Mutations in a nanobody directed at a SUKH-4 family immunity protein

The target is a SUKH-4 family immunity protein, with the sequence: MTDIFGSAAVKRFPQETLPAALSDSDTRAFLSDVGFPCVTGRLLELDTTDLQHTGLHPVAEPFGKPDETDSTYFYLGSWQGARLLLNGRDGRVLQDGWSGIEDELAGSSLAQFVAMVRLYFWWRASWWSIEDTESDLRHWLNLIDPQAYETQGWQRVFEDYNFDDRV

The starting nanobody, numbered sequentially along the chain like the target, is: QVQLVESGGGLVQAGGSLRLSCAASGRLGFVLSQGWFRQAPGKEREFVAVVNGLLFYTDYAHSVKGRFTISRDNAKNTVYLQMNSLKPEDTAVYYCAVRDLGRGGKAKDYWGQGTQVTVSS

Computed backbone of the complex, before any changes:
Amino acid sequence: MTDIFGSAAVKRFPQETLPAALSDSDTRAFLSDVGFPCVTGRLLELDTTDLQHTGLHPVAEPFGKPDETDSTYFYLGSWQGARLLLNGRDGRVLQDGWSGIEDELAGSSLAQFVAMVRLYFWWRASWWSIEDTESDLRHWLNLIDPQAYETQGWQRVFEDYNFDDRV
Amino acid sequence: QVQLVESGGGLVQAGGSLRLSCAASGRLGFVLSQGWFRQAPGKEREFVAVVNGLLFYTDYAHSVKGRFTISRDNAKNTVYLQMNSLKPEDTAVYYCAVRDLGRGGKAKDYWGQGTQVTVSS
Repeated sequence: MTDIFGSAAVKRFPQETLPAALSDSDTRAFLSDVGFPCVTGRLLELDTTDLQHTGLHPVAEPFGKPDETDSTYFYLGSWQGARLLLNGRDGRVLQDGWSGIEDELAGSSLAQFVAMVRLYFWWRASWWSIEDTESDLRHWLNLIDPQAYETQGWQRVFEDYNFDDRV
Repeated sequence: QVQLVESGGGLVQAGGSLRLSCAASGRLGFVLSQGWFRQAPGKEREFVAVVNGLLFYTDYAHSVKGRFTISRDNAKNTVYLQMNSLKPEDTAVYYCAVRDLGRGGKAKDYWGQGTQVTVSS
């Protein structure tokens, strides 16, 4: 297997450098021990490359509304034209619409989101067309994170993959 | 063809430590899980430890929890088993196993030939 992301694309965040508002212990451990992929180009305009230089920064108005929760949300990048946010309290990854529309789950945890991204990038590097292997890809994405798999965000992988292949 | 090669087995006194390694001698696709199993003479092969390559969690047989630690070097596709506080009951042939997602998106399992661990009292 070839390197999915390239040697410099995975950024680790030592626990001592992580914000205190990122309180979820599993997420802190994942960022320090595994890291996060700083990638662009595939998967419906996913772009997380800013993290290589900016680090994790809180957003002032998550979901376009006053923050009435105890959670701090951190910017991970963009996906499908929306912001991709990390909930620092529970480790969920969410897409943030900019009109106050209810946002879709991108990952039930940071680890599950990263696993689905890794699988998709490996899949696209290994195969010329999702059409011939769609049922197998659906099986593995659903196994990793059934709740995120059912969202429109992830289902668009299968609706727009011909467009995605044109890059 | 992928082959798994275990190393680091041997003879050790009770209370001692060993570190097992498992390296692939071929091309893996996308590693789903990596683990260790063991088989003592006259017994069935039993689960020891696993690292889940999808979700990056580890799990252990009850008999080894707190004494054994599985870890993975992602850069080398190598898995390790650190065995501490070894007991005579840990004497077995230790097998590495890998479940890999290869071409066609189908899972395939690979097994090593095993390495002997002997714990003397």

All structures and binding outcomes here are computed, and none has been tested by experiment.

F56L, in CDR2 of the nanobody, reduces predicted binding. In the parent, Phe56 lies against the target's Phe30, Val34 and Arg118, whereas the mutant cannot be placed reliably. Leucine is still hydrophobic, but probably covers this helical patch less well than a flat aromatic ring.

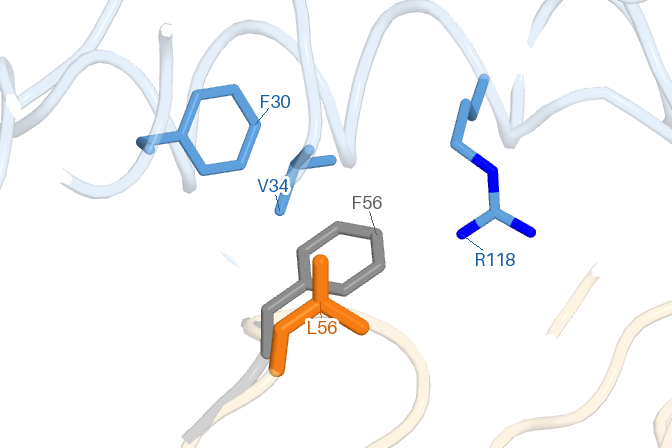
F56L beside target Phe30, Val34 and Arg118, with the old side chain gray, the new one orange and target residues blue. Only one of the repeated predictions is pictured each time, with dashes for its possible hydrogen bonds; the description keeps to bonds found in a majority of the models.

G104S, in CDR3, is predicted to destabilize the complex. Gly104 only grazes the target's Asp136, and the mutant's binding mode is uncertain, so the contacts do not explain the loss.

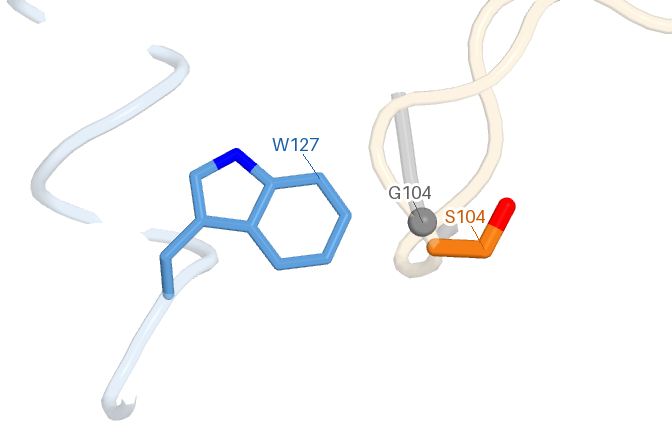
G104S with target Trp127.

With F30Y, in CDR1, predicted binding falls sharply. The nanobody's Phe30 nestles among target Ile4, Arg118, Leu119 and Trp122, but the mutant has no dependable model. This largely nonpolar site may lack the room or the polar partner that an added hydroxyl needs.

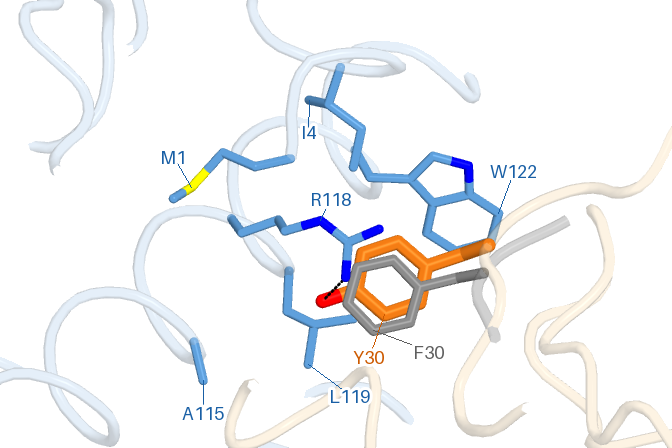
F30Y among target Ile4, Arg118, Leu119 and Trp122.

The CDR1 mutation G29K reduces predicted binding. The backbone of Gly29 hydrogen-bonds to target Trp122, and the mutant's placement is unresolved. Lysine retains the backbone groups, but its side chain may hinder such a close approach.

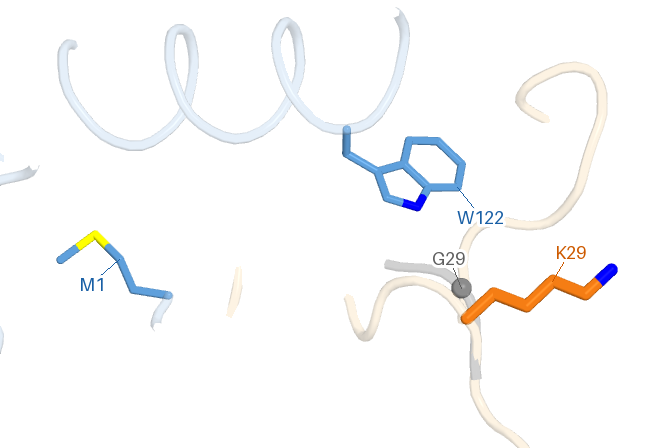
G29K near target Met1 and Trp122.

Predicted binding is reduced by K106A, in CDR3. Lys106 rests against target Asp136 and forms a salt bridge with it. No reliable pose emerges with alanine, which has neither the charge nor the reach for that pairing.

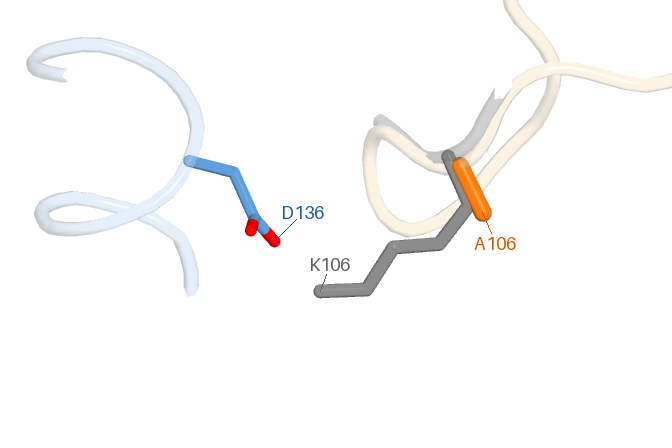
K106A opposite target Asp136.

R103M/G104S, in CDR3, is predicted to destabilize the complex and leaves its geometry uncertain. In the parent, Arg103 leans on target Trp127, a contact that may benefit from a positive charge beside the ring. Since G104S is unfavorable alone, the effect of removing that charge remains unclear.

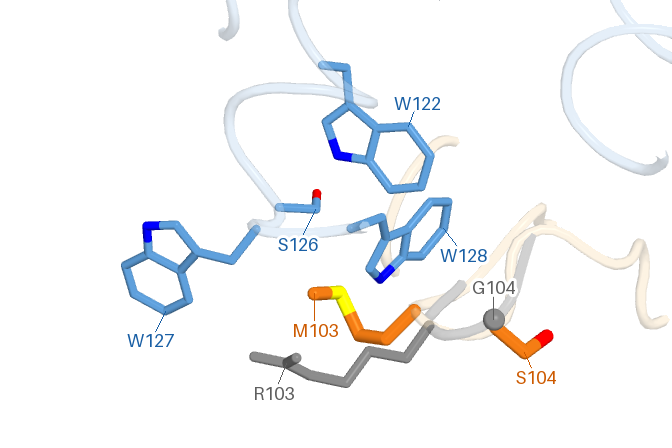
R103M/G104S near target Trp122, Ser126, Trp127 and Trp128.

The CDR1 pair R27S/F30W greatly reduces predicted binding, with no trustworthy pose. Arg27 has no persistent target contact, while the nanobody's Phe30 occupies the site by target Leu119 and Trp122. Crowding by the larger ring would agree with F30Y, although the two mutations are not separated.

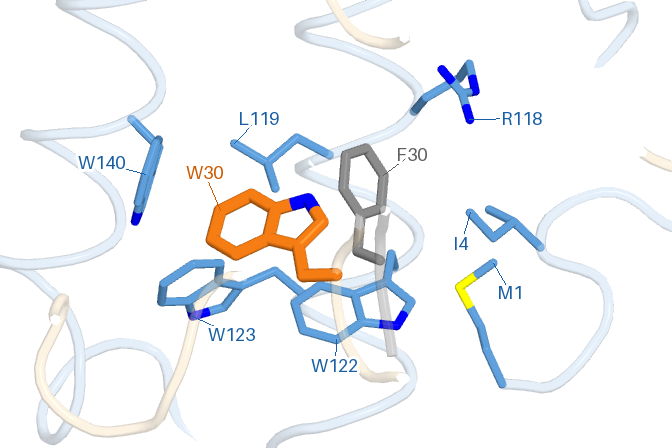
F30W laid onto the parent's pose, among target Ile4, Arg118, Leu119 and Trp122.

L32G, in CDR1, is predicted to destabilize the complex strongly. Leu32 sits against target Trp140, and the mutant cannot be docked with confidence. Glycine probably both uncovers part of the tryptophan and loosens the loop.

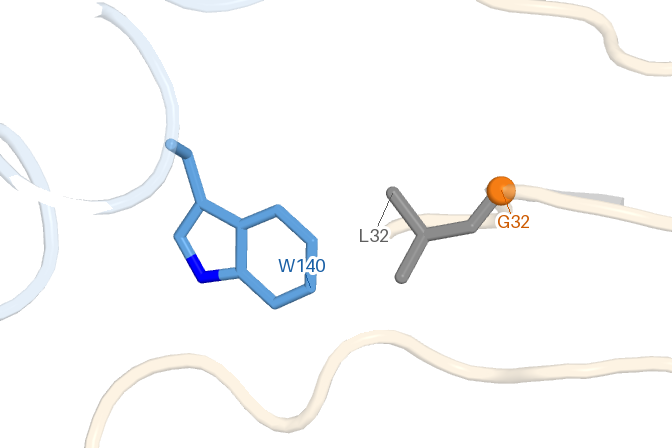
L32G laid onto the parent's pose, beside target Trp140.

For L28P/L32R, also in CDR1, predicted binding is reduced and the pose is unsettled. Leu28 makes no lasting target contact, but proline could reshape the loop. Arginine puts a charge where Leu32 gave target Trp140 a nonpolar partner, so either mutation could be responsible.

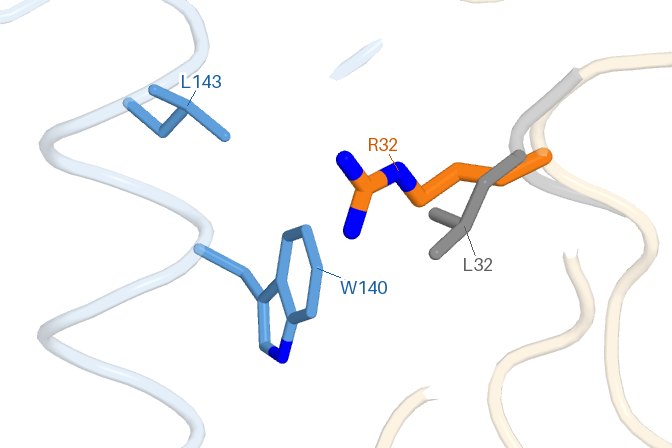
L32R laid onto the parent's pose, near target Trp140 and Leu143.

G29H/K108E, spanning CDR1 and CDR3, markedly reduces predicted binding and yields no reliable model. Histidine, like lysine, adds bulk where Gly29 hydrogen-bonds to target Trp122. Lys108 has no stable target contact, but reversing its charge could also matter against this acidic protein.

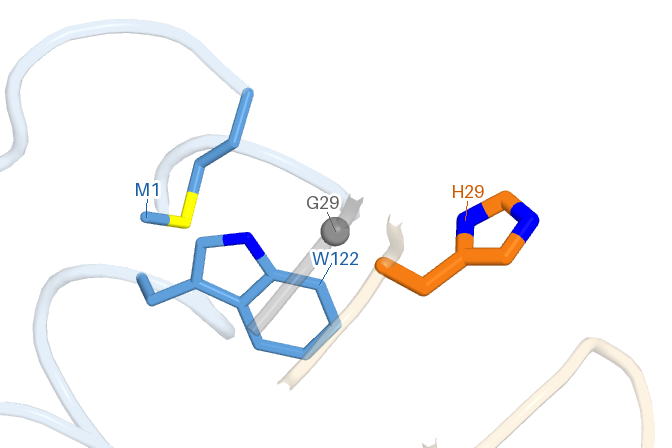
G29H laid onto the parent's pose, near target Met1 and Trp122.

G53L, in CDR2, greatly improves predicted binding, and this mutant becomes the parent. Leu53 keeps the backbone hydrogen bond that glycine makes to target Arg118, and the neighboring Leu54 gains contact with target Ala115. The new side chain adds no target contact itself, so it may act by holding the loop in a favorable shape.

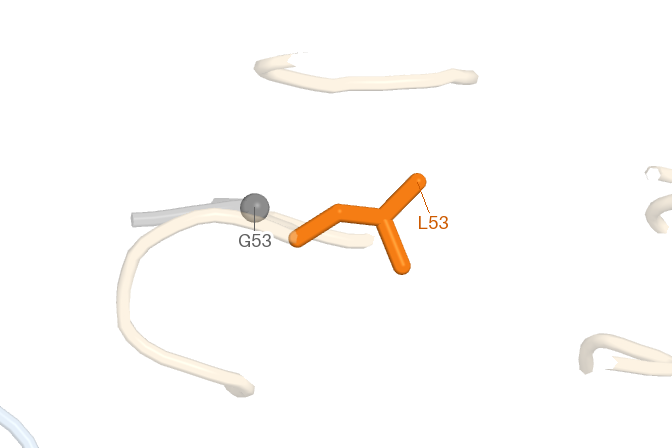
G53L, with no target residue close enough to be drawn.

G102P, in CDR3, is predicted to destabilize the complex severely. Gly102 brushes target Trp122 and Trp128, whereas proline makes no consistent contact. The nanobody's Arg103 now meets target Trp122, but two backbone hydrogen bonds disappear, from Gly29 to target Trp122 and from Gly105 to target Trp140. The rigid proline probably distorts the loop and shifts its neighbors.

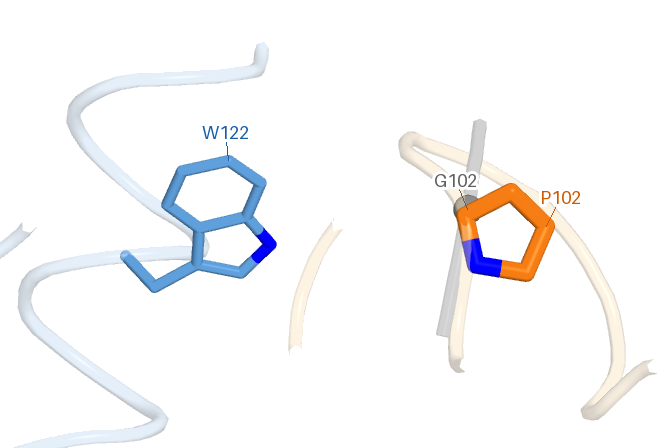
G102P beside target Trp122.

Predicted binding is reduced with L54V, in CDR2. Leu54 touches both Ala115 and Ile144 on the target, while valine retains only Ile144. The shorter side chain appears unable to span the two helical positions.

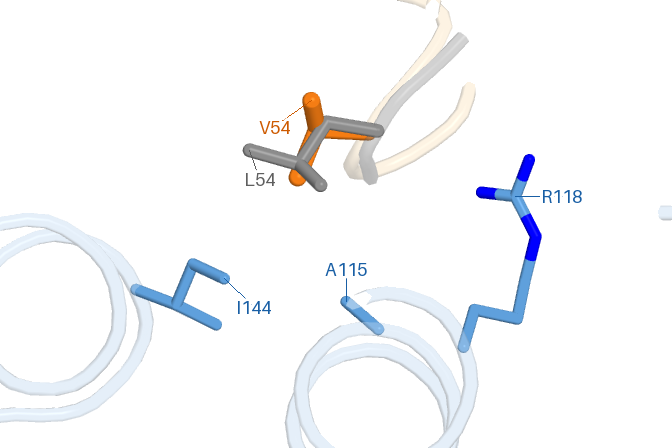
L54V near target Ala115, Arg118 and Ile144.

L55V/G105I, in CDR2 and CDR3, causes a large drop in predicted binding and leaves the pose undetermined. In the parent, Leu55 contacts target Gln112, and the Gly105 backbone hydrogen-bonds to target Trp140. Valine may fall short, or isoleucine, which branches close to the backbone, may fit poorly. The pair does not distinguish these possibilities.

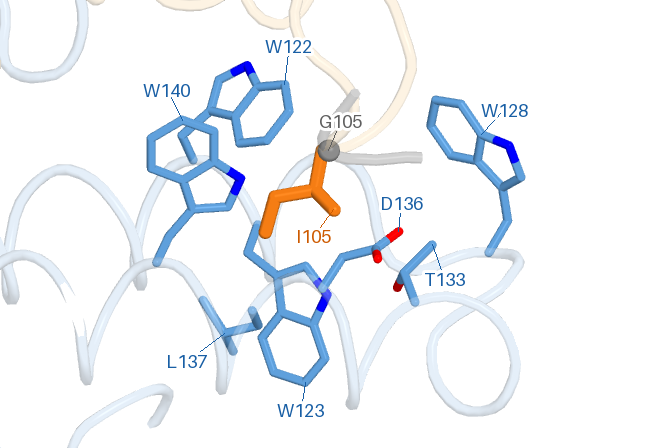
G105I among target Trp122, Trp123, Thr133, Asp136, Leu137 and Trp140.

G104S/G105M, in CDR3, is predicted to stabilize the complex, and both mutations pass into the parent. Met105 preserves the backbone hydrogen bond to target Trp140 and adds packing against target Trp122, Trp123, Thr133, Asp136 and Leu137. Ser104, like the glycine it replaces, only skims the surface. A flexible, unbranched methionine filling unused space is a plausible explanation, especially as G104S is unfavorable in the starting design, but G105M is not tested alone.

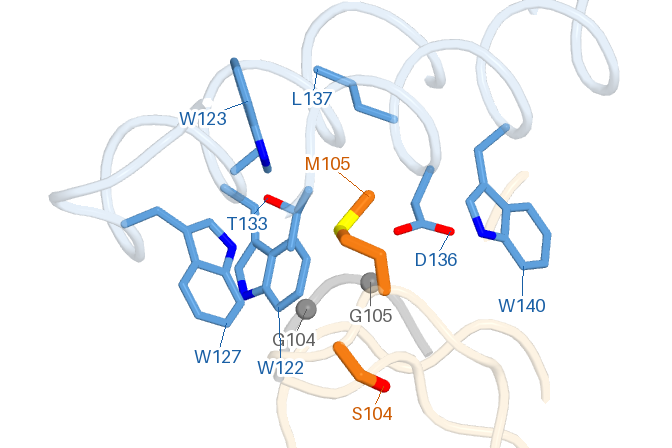
G104S/G105M among target Trp122, Trp123, Thr133, Asp136, Leu137 and Trp140.

F30M, in CDR1, improves predicted binding and is retained. Methionine keeps the contacts with target Ile4, Leu119 and Trp122 but gives up Arg118. Elsewhere, the nanobody's Leu54 reaches target Leu119, Leu55 reaches target Ile144, and Gly102 forms a backbone hydrogen bond to target Trp122. Gly29 loses its bond to that tryptophan, and Phe56 leaves target Arg118. A slimmer, more pliable side chain may let the loops settle together, consistent with the poor predictions for the bulkier tyrosine and tryptophan mutants.

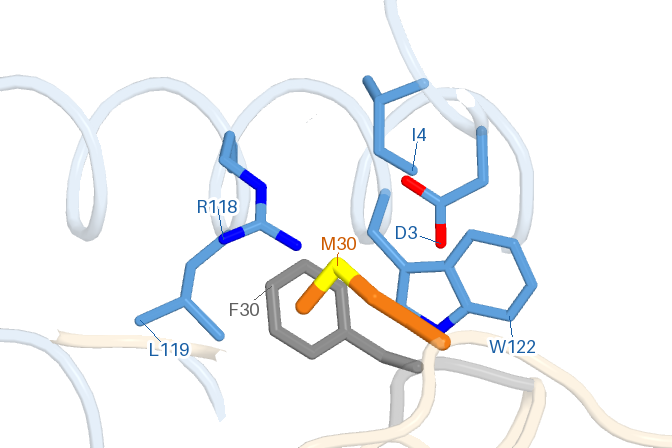
F30M near target Ile4, Arg118, Leu119 and Trp122.

The best design overall carries F30M/G53L/G104S/G105M. Its interface is modelled with confidence, and its predicted binding is greatly improved over the start. Its sequence is: QVQLVESGGGLVQAGGSLRLSCAASGRLGMVLSQGWFRQAPGKEREFVAVVNLLLFYTDYAHSVKGRFTISRDNAKNTVYLQMNSLKPEDTAVYYCAVRDLGRSMKAKDYWGQGTQVTVSS

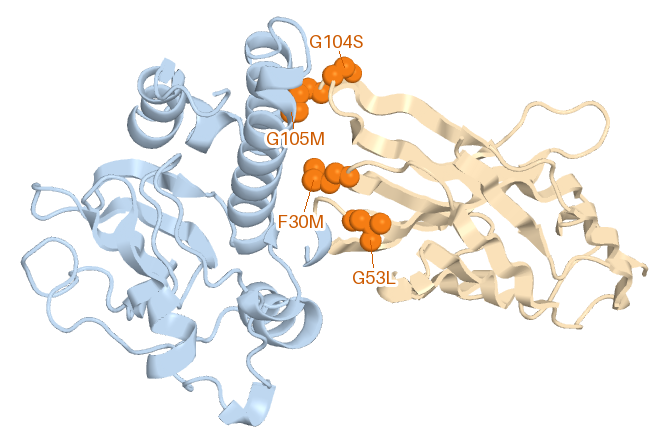
The final complex, with the target pale blue, the nanobody pale orange and side chains that differ from the start as orange spheres.

The predictions favor a binder that covers the target's largely hydrophobic helical face, centered on Trp122 and Trp140. Nanobody position 30 suits a flexible nonpolar side chain against target Ile4, Leu119 and Trp122, while Leu32, Leu101 and Ala107 cover target Trp140. In CDR2, the favored arrangement has leucine at 53 with its backbone bonded to target Arg118, leucine at 54 spanning target Ala115, Leu119 and Ile144, and an aromatic ring at 56 against target Phe30 and Val34. In CDR3, it has glycine at 102 bonded to target Trp122, methionine at 105 (tested only with Ser104) reaching toward target Trp123 and Leu137, and a positive charge at 106 for target Asp136.

The predictions disfavor rings larger than phenylalanine at nanobody position 30, smaller side chains at 32, 54 or 56, proline at 102 and loss of the charge at 106. Bulk at 29 is also unfavorable, at least in the starting design. Arginine at 32, valine at 55 and isoleucine at 105 warrant caution, though each appears only alongside another mutation.